Fitting an antibody to a RelE/ParE family toxin

How does an antibody grip a surface that is part oily and part charged? This site, on a type II toxin-antitoxin system RelE/ParE family toxin from Bacillota, mixes leucines and tyrosines with glutamates, lysine and arginine. Covering hydrocarbon is generally favorable, but polar groups stripped of water need replacement partners.

The target sequence: MQKYRIVITDLAEADLRDIANYIANELLEPTTARKMITRIAEATFQLEQMPFRNGLVRDERLAANGIRHILVDSYIVFYVISEKEETVTIIRILYGKRQWSSLL

The starting antibody's heavy and light variable domains: VH: QVELVQSGAEVKKPGESLKISCKGSGYTFTKHHIGWVRQAPGKGLEWMGIINPKNSLTRYSPSFQGQVTISADKSISTAYLQWSSLKASDTAMYYCARRETSLPRGHFDYWGQGTLVTVSS VL: DIALTQPASVSGSPGQSITISCTGTSSNIGGNDFVSWYQQHPGKAPKLMIYEVDDRPSGVSNRFSGSKSGNTASLTISGLQAEDEADYYCSSVDNIRGGSVFGGGTKLTVL

This is the structural model for those sequences.
């Protein structure tokens, strides 16, 4: 069974921090923030196996660049796969209602 | 049917204390936040602050920090706004409004009818 | 404290389209998608018309639409009607100060 290394970009790490801060401090839901971060982390770690199971994004430009996604509640985790390097790179983690195609 | 019902109009003198209320019904009170918004006569809306009734955590606008107290009693689905010493400049309409929290959102979907507070000598 | 910038007034004739602008900064309108618009008739509580930039609550006419570009959000009302005459407020969430911030309000007059 092929196992891929998970790498998170600086932008994706900042995205995750911003999500946590918003839920904890703006929405006044610190316990929910921790649970959401855990759920996102669990979903990204599952990409170690069968990262091709998830579909390409619908935007033609982004799909041509191999950008894939998974949905975690209201958030979308965007990633790419390098078969040669056996690596999954998490590129962004964004709220699903944002105009995310312009941020990729 | 979601409804926010506020306590009645108040006429007070400077230096007096006041506590006004906002009772929520038609939804699970602890699953949503209550914000308070001031509107001085002829003026616009000003966000004062917000409370999460589930955990009693609050956030205040810098303009109102230390000037008012926001609280809630979740056992009776009621939020409160109170002053320890009213000023004439506190004369305004005060609205409570519910903040949607089922997703990471920042809008007020339901508003109370308002409580007019008049402070004059 | 901070406020979003709106024109003091706008006007239009029945059937026309009008647009109300709301300008903030990169810490609020430019930095997130939590823009909302409220309609307030005289003596009444505000009513949510648009949230998350361009979403309409159930029961709000599709004549109301929202958008944003950079630090400026816009509310567009098409097919203007007499009952649209009201004050309109934009709102955002500020990522630095925290909490909600409102615009100064725009009085819409239907001629």
């Amino acid at each position: 069974m092929q196992k891929y290394r998970i790498v998170i970009t600086d932008l994706a790490e900042a995205d995750l921090r911003d999500i946590a801060n918003y839920i904890a401090n703006e929405l006044l839901e610190p316990t929910t923030a921790r649970k959401m971060i855990t759920r996102i982390a669990e979903a990204t770690f599952q990409l170690e196996q069968m990262p091709f199971r998830n579909g390409l994004v619908r935007d033609e430009r982004l799909a041509a660049n191999g950008i894939r996604h998974i949905l975690v509640d209201s958030y979308i985790v965007f990633y790419v796969i390098s078969e040669k390097e056996e690596t999954v790179t998490i590129i962004r983690i964004l709220y699903g209602k944002r105009q995310w195609s312009s941020l990729l | 049917q979601v409804e926010l019902v506020q306590s009645g109009a108040e006429v007070k003198k400077p230096g007096e204390s006041l506590k006004i209320s906002c009772k929520g019904s038609g939804y699970t009170f602890t699953k949503h936040h209550i914000g308070w918004v001031r509107q001085a006569p002829g003026k616009g809306l000003e966000w004062m602050g917000i409370i999460n009734p589930k955990n009693s955590l609050t956030r205040y606008s810098p303009s109102f920090q230390g000037q008012v107290t926001i609280s809630a009693d979740k056992s009776i689905s009621t939020a409160y706004l109170q002053w320890s010493s009213l000023k004439a400049s506190d004369t305004a309409m005060y609205y409570c409004a519910r903040r949607e929290t089922s997703l990471p959102r920042g809008h007020f979907d339901y508003w109370g009818q308002g409580t007019l507070v008049t402070v004059s000598s | 404290d901070i406020a979003l910038t709106q024109p003091a007034s706008v006007s239009g004739s029945p059937g026309q389209s009008i647009t109300i602008s709301c300008t903030g900064t990169s810490s609020n309108i430019g930095g997130n998608d939590f823009v909302s618009w409220y309609q307030q008739h005289p003596g009444k509580a505000p009513k949510l018309m648009i949230y998350e930039v361009d979403d309409r609550p159930s029961g709000v006419s599709n004549r109301f639409s929202g958008s944003k570009s950079g630090n400026t959000a816009s509310l567009t009302i098409s097919g203007l009607q007499a009952e649209d005459e009201a004050d309109y407020y934009c709102s955002s969430v500020d990522n630095i100060r925290g909490g909600s911030v409102f615009g100064g309000g725009t009085k819409l007059t239907v001629l």

All structures and binding outcomes here are computed, not measured. Numbering runs sequentially along each chain, without following an antibody scheme. Each mutant is made from and compared with the current lead, initially the starting design, which has no reliably predicted position on the target.

Introducing heavy leucine 57 to tyrosine, heavy arginine 99 to alanine and light glycine 99 to tyrosine is predicted to lower binding. These add aromatic rings to the binding loops CDR-H2 and CDR-L3 and remove a charge from CDR-H3. Neither design docks convincingly, so contacts cannot explain the decline.

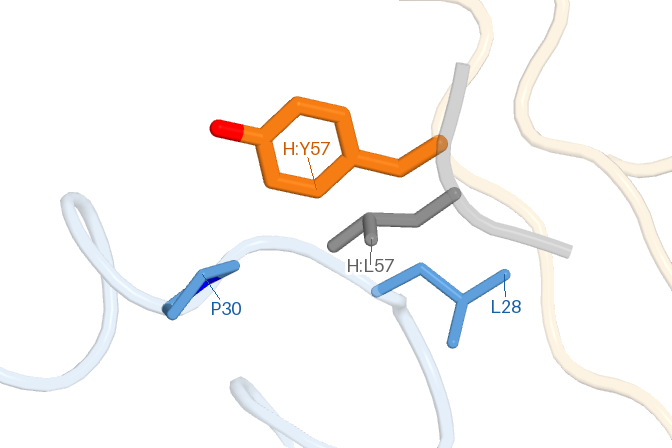
Heavy leucine 57 to tyrosine, with the old side chain gray, the new one orange, and target Leu28 and Pro30 blue. Dashes in these pictures mark polar contacts in a single prediction; the description keeps to bonds found in a majority of the models.

The mutant with heavy isoleucine 51 to leucine, heavy arginine 59 to tyrosine and light glutamate 52 to glutamine is expected to be less able to bind. CDR-H2 and CDR-L2 each lose a charge, but placement remains too uncertain to say why binding should suffer. The starting design stays.

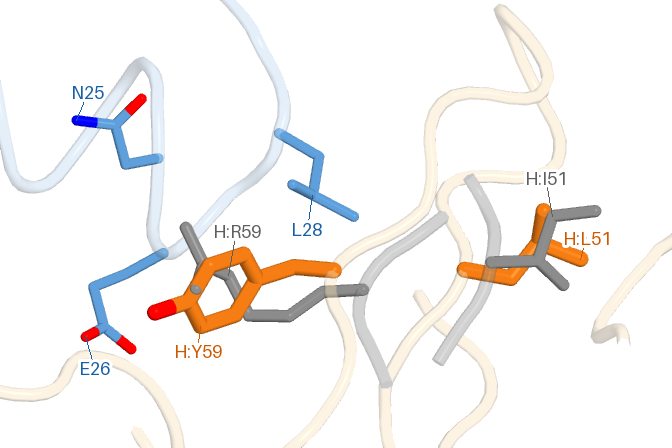
Heavy arginine 59 to tyrosine and isoleucine 51 to leucine, with target Asn25, Glu26 and Leu28.

Think of heavy histidine 33 to asparagine, heavy leucine 103 to phenylalanine and light aspartate 33 to glutamate as a large predicted upgrade. A well-defined complex emerges. Heavy Asn33, in CDR-H1, hydrogen-bonds to the backbone of target Leu27, while heavy Phe103, in CDR-H3, lies against hydrophobic target Ile23, Leu27 and Met36. Light Glu33, in CDR-L1, rests against target Tyr95, Lys97 and Arg98, a basic neighborhood suited to an acid, and hydrogen-bonds to target Gln99's backbone. Credit belongs to the combination, which becomes the current lead.

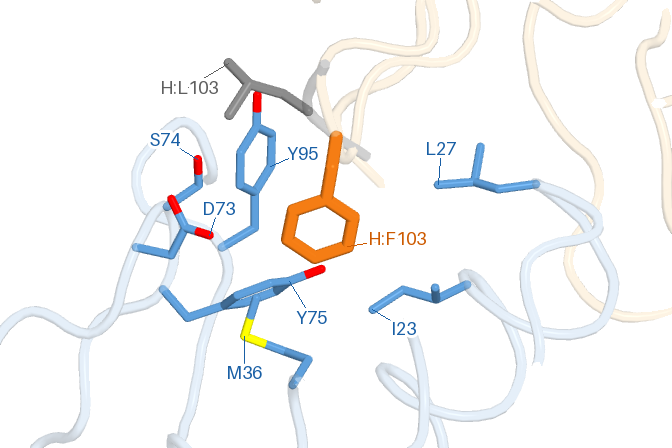
Heavy leucine 103 to phenylalanine, with target residues including Ile23, Leu27 and Met36.

With heavy leucine 57 to threonine, light glycine 31 to glutamate and light glycine 99 to tyrosine, the predicted interface is far worse than the current lead's. Heavy Leu57 had covered target Leu28 and Pro30, and the backbones of light Gly31 and Gly99 had hydrogen-bonded to target Arg98 and Glu26, respectively. The mutant has no dependable placement, leaving the culprit unclear.

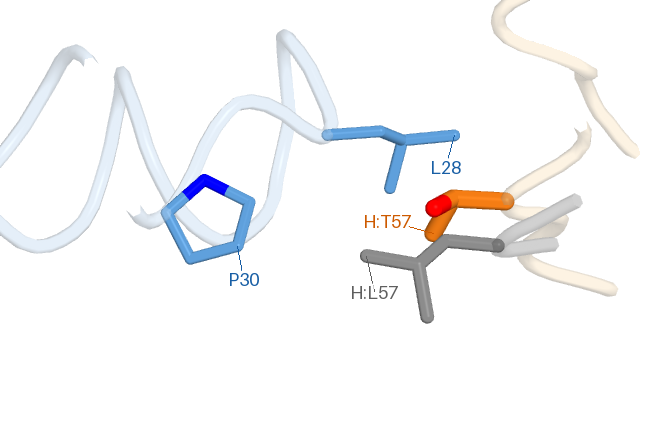
Heavy leucine 57 to threonine, with target Leu28 and Pro30.

Introducing heavy threonine 58 to methionine, light phenylalanine 34 to methionine and light glutamate 52 to aspartate lowers predicted binding. Heavy position 58 only grazes target Leu28 either way. Light Met34 keeps the ring's contact with target Tyr22 but loses Tyr95, and the shorter light Asp52 trades its hold on target Tyr95, hydrogen bond included, for contact with Lys97. Letting go of that tyrosine plausibly explains the decline.

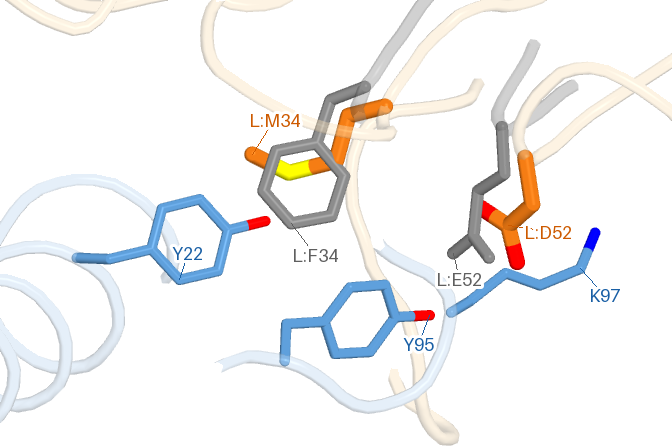
Light glutamate 52 to aspartate and phenylalanine 34 to methionine, with target Tyr22, Tyr95 and Lys97.

The light-chain mutations glutamate 33 to glycine, phenylalanine 34 to asparagine and isoleucine 96 to serine are expected to leave the antibody much less able to bind. Light Gly33 gives up the glutamate's contacts, and light Asn34 merely brushes target Tyr95, where phenylalanine had engaged both Tyr22 and Tyr95. Light position 96 has no lasting contact in either design, so the CDR-L1 losses seem the likelier cause.

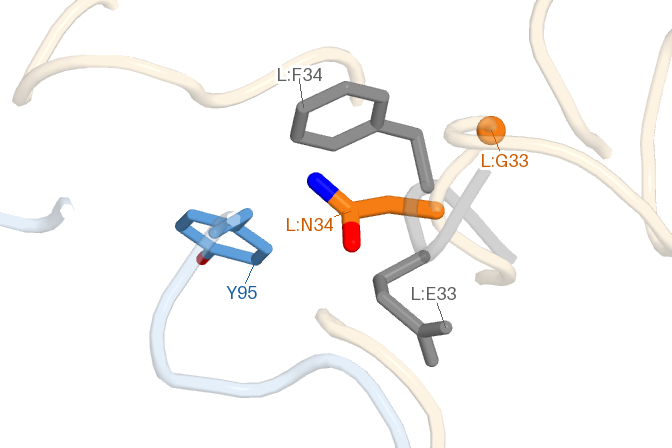
Light glutamate 33 to glycine and phenylalanine 34 to asparagine, with target Tyr95 and the old binder overlaid on the new pose.

Count heavy phenylalanine 103 to proline, heavy glycine 106 to aspartate and light glycine 31 to lysine as an upgrade to computed binding. Heavy Pro103 keeps target Ile23 and Leu27 but loses Met36. Heavy Asp106 only skims target Tyr22 and Leu27, and light Lys31 loses the backbone hydrogen bond to target Arg98. These contacts do not explain the gain, though proline may stiffen CDR-H3. All three mutations carry forward into the current lead.

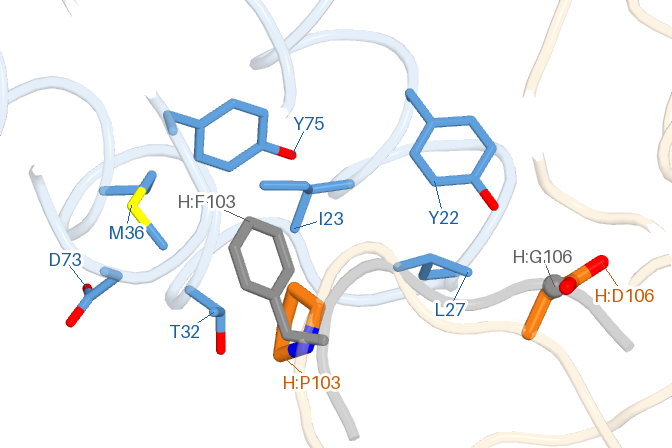
Heavy phenylalanine 103 to proline and glycine 106 to aspartate, with target residues including Tyr22, Ile23, Leu27 and Met36.

For heavy asparagine 52 to phenylalanine, the modelled interface is far worse. The CDR-H2 asparagine had hydrogen-bonded to target Glu29 and the Leu28 backbone. Phenylalanine touches both residues but cannot make those bonds, and the salt bridge from heavy Lys54 to target Glu29 disappears too. This spot appears to need a compact polar partner.

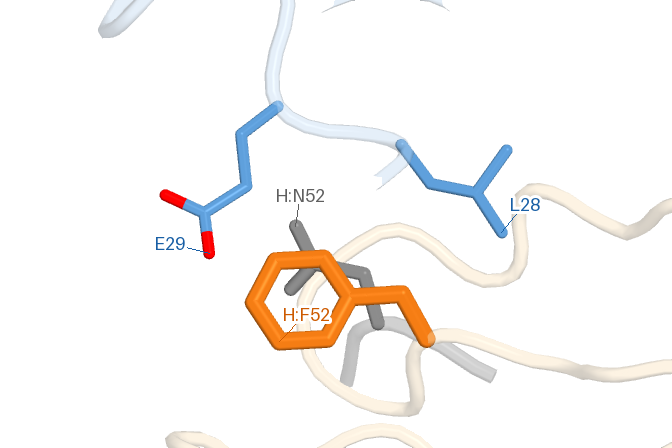
Heavy asparagine 52 to phenylalanine, with target Leu28 and Glu29.

Introducing asparagine 55 to valine, arginine 59 to threonine and arginine 99 to glutamine in the heavy chain is predicted to cut binding sharply. In the current lead, heavy Asn55 and Arg59 hydrogen-bond to the target backbone at Leu28 and Asn25, respectively. Heavy Arg59 also pairs with target Glu26, and heavy Arg99 lies against target Leu27. The mutant no longer docks convincingly, perhaps because so much polar anchoring goes at once.

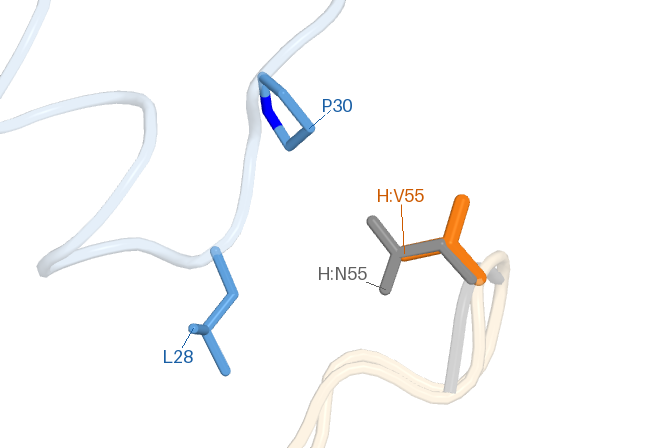
Heavy asparagine 55 to valine, with target Leu28 and Pro30 and the mutant overlaid on the earlier pose.

The mutant with heavy leucine 57 to valine, heavy proline 104 to glycine and heavy arginine 105 to isoleucine is expected to bind far less well. Heavy Val57 reaches target Leu28 but no longer Pro30. Heavy Pro104 had nestled among target Tyr22, Tyr75 and Tyr95, where glycine makes only glancing contact. Heavy Ile105 takes over the backbone hydrogen bond to target Tyr22, but heavy Pro103 leaves target Ile23 and Leu27. Lost hydrophobic packing is a reasonable explanation.

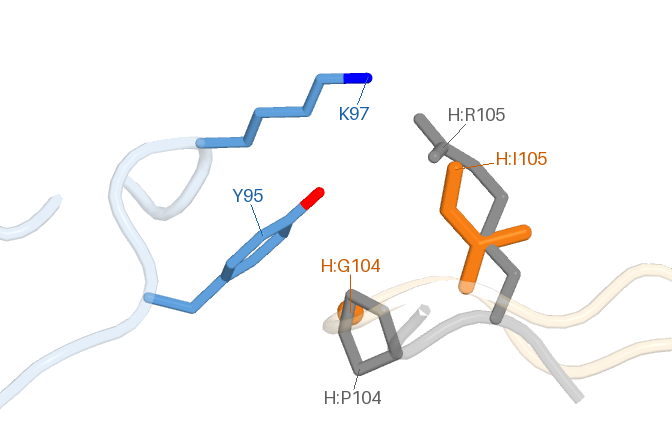
Heavy proline 104 to glycine and arginine 105 to isoleucine, with target Tyr95 and Lys97 and the old binder overlaid on the new pose.

Think of heavy aspartate 106 to histidine as a predicted upgrade. Where aspartate hardly met the target, this CDR-H3 histidine presses against target Tyr22 and Glu26 and hydrogen-bonds to the latter. A ring that can donate a hydrogen bond probably suits a tyrosine and a glutamate better than another negative charge does. This mutant becomes the current lead.

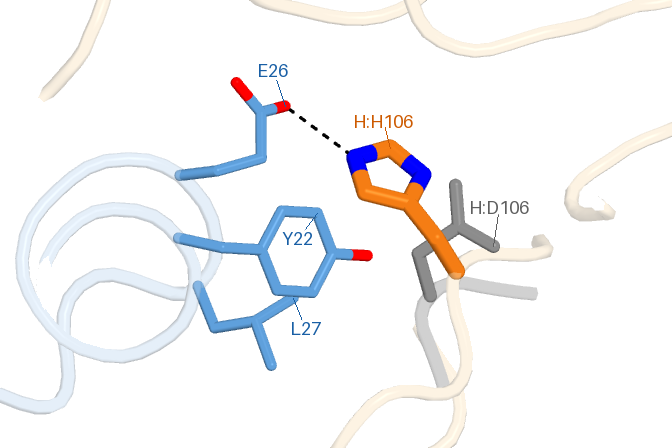
Heavy aspartate 106 to histidine, with target Tyr22, Glu26 and Leu27.

With heavy arginine 99 to leucine, heavy proline 104 to lysine and light glutamate 52 to lysine, the computed interface is worse than the current lead's. Heavy Leu99 loses arginine's hydrogen bonds to the backbone of target Glu26 and Leu27. Among the target tyrosines, heavy Lys104 retains only Tyr95, which light Lys52 releases. The antibody also shifts, separating heavy Arg59 from target Glu26, so the cost may be spread across the interface.

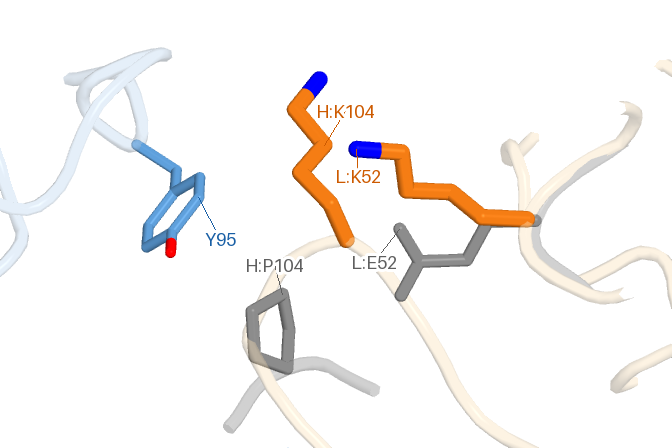
Heavy proline 104 to lysine and light glutamate 52 to lysine, with target Tyr95 and the old binder overlaid on the new pose.

Introducing heavy leucine 57 to threonine alone leaves predicted binding roughly intact. Threonine keeps target Leu28 and loses Pro30. Heavy Asn55 drops its bond to the target backbone, while heavy His106 gains contact with target Leu27. This tolerance suggests that the light-chain glycine mutations contributed to the earlier Thr57 mutant's collapse, although the background differs. The current lead keeps leucine.

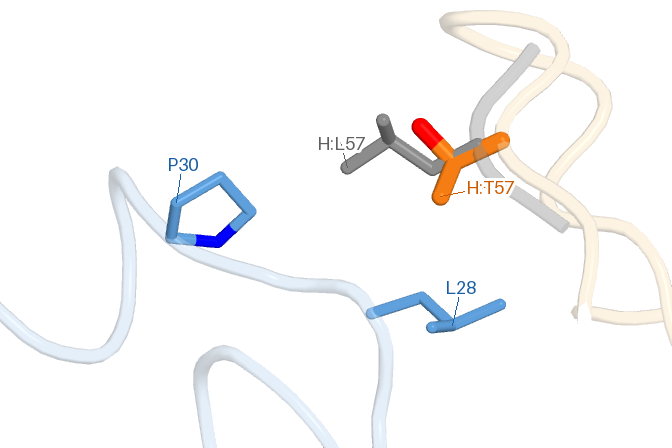
Heavy leucine 57 to threonine, with target Leu28 and Pro30.

The heavy asparagine 33 to isoleucine mutant is expected to be much less able to bind. Isoleucine touches target Leu27 but cannot hydrogen-bond to its backbone as asparagine did. Heavy Asn52 picks up a bond there, while heavy Pro103 loses target Ile23. Even beside a leucine, a well-placed amide seems more valuable than extra hydrocarbon.

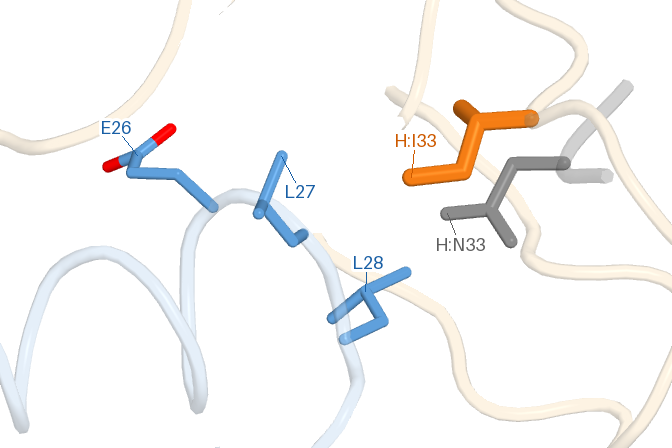
Heavy asparagine 33 to isoleucine, with target Glu26, Leu27 and Leu28.

Consider heavy proline 103 to histidine, light phenylalanine 34 to tyrosine and light valine 93 to phenylalanine a large downgrade to modelled binding. Heavy His103 and light Tyr34 keep their predecessors' partners, and light Phe93, in CDR-L3, adds target Tyr22 to valine's contact with Glu26. Heavy Arg59 loses its bond to target Asn25's backbone, but the contacts hardly explain so large a drop.

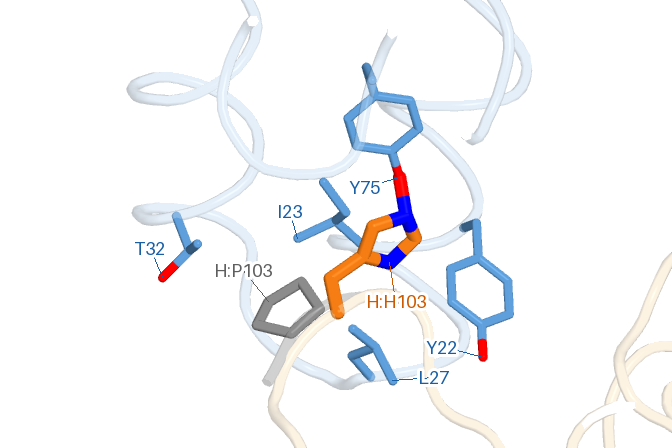
Heavy proline 103 to histidine, with target residues including Tyr22, Ile23 and Leu27.

For light valine 93 to tyrosine alone, the predicted interface is worse. This ring also reaches target Tyr22 as well as Glu26, and again heavy Arg59 releases target Asn25. The hydrogen bond from heavy Pro104's backbone to target Tyr22 goes too. Aromatic bulk here appears to gain contact at the expense of surrounding hydrogen bonds.

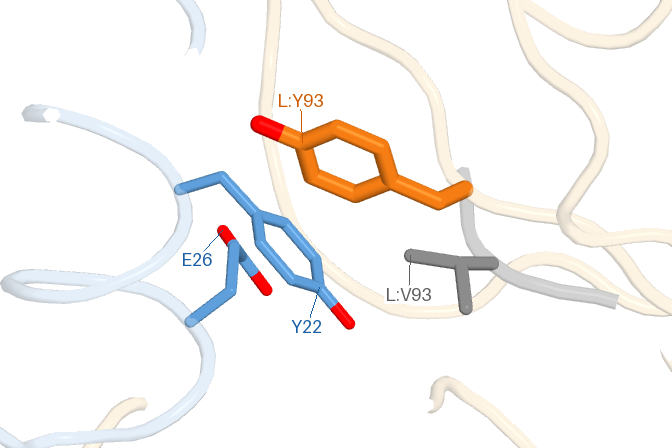
Light valine 93 to tyrosine, with target Tyr22 and Glu26.

Introducing heavy asparagine 33 to tryptophan is predicted to lower binding greatly. The amide that bonded to target Leu27's backbone gives way to a bulky indole, and no trustworthy complex emerges. Together with the isoleucine mutant and the histidine-bearing start, this suggests that the position needs asparagine's small size and bonding geometry.

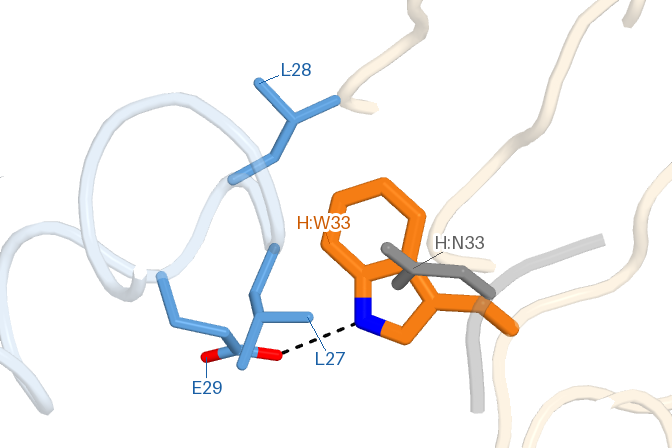
Heavy asparagine 33 to tryptophan, with target Leu27, Leu28 and Glu29.

The light-chain mutations lysine 31 to isoleucine, glutamate 33 to aspartate and aspartate 55 to glutamate are expected to leave binding far weaker. The shorter light Asp33 loses target Lys97 but hydrogen-bonds to the target backbone at Arg98 and Gln99. Light Ile31 gains a backbone bond to target Arg98, and light Glu55, in CDR-L2, preserves the salt bridge to target Lys97. The contacts offer no clear explanation for a loss this large.

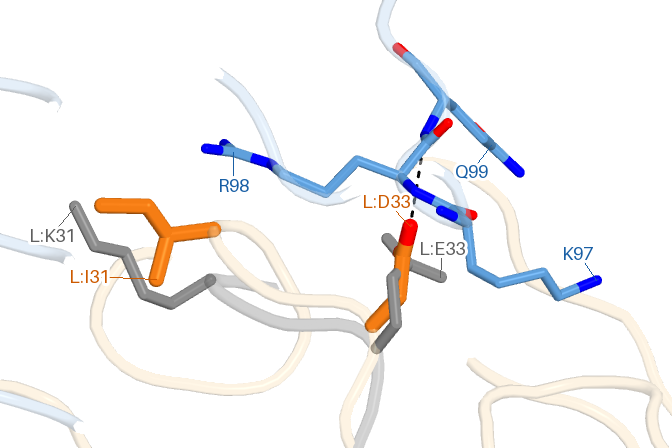
Light glutamate 33 to aspartate and lysine 31 to isoleucine, with target Lys97, Arg98 and Gln99.

The best design overall is the mutant that introduced heavy His106, with a confidently modelled interface and far better predicted binding than the start. Its other differences from the start are heavy Asn33 and Pro103 and light Lys31 and Glu33.

Its sequence: VH: QVELVQSGAEVKKPGESLKISCKGSGYTFTKHNIGWVRQAPGKGLEWMGIINPKNSLTRYSPSFQGQVTISADKSISTAYLQWSSLKASDTAMYYCARRETSPPRHHFDYWGQGTLVTVSS VL: DIALTQPASVSGSPGQSITISCTGTSSNIGKNEFVSWYQQHPGKAPKLMIYEVDDRPSGVSNRFSGSKSGNTASLTISGLQAEDEADYYCSSVDNIRGGSVFGGGTKLTVL

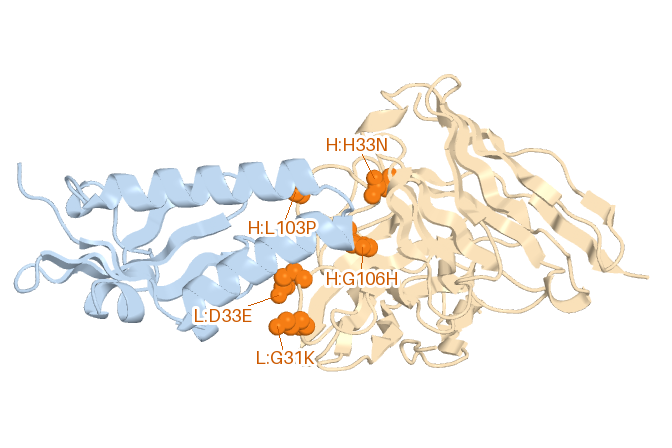
The final complex, with the target pale blue, the antibody pale orange, and side chains that differ from the start as orange spheres.

For this target, the predictions favor polar partners along its Asn25 to Glu29 stretch, especially the backbone. Single mutations give the clearest support to asparagines at heavy 33 and 52, and to histidine over aspartate at heavy 106, beside target Glu26. Heavy Asn55, Arg59 and Arg99 extend the hydrogen bonding, while heavy Lys54 and Arg59 pair with the target's glutamates.

On the less direct evidence of combined mutations, the predictions also favor prolines at heavy 103 and 104 against the target's hydrophobic residues, light Phe34 against its tyrosines, and light Glu52 reaching target Tyr95. Acidic light Glu33, Asp54 and Asp55 complement the target's basic Lys97 and Arg98 patch. Heavy 57 accepts leucine or threonine. The changes to avoid are hydrophobic replacements for heavy Asn33 or Asn52, aromatic bulk at light 93, and trimming the side chains that hold the target's tyrosines.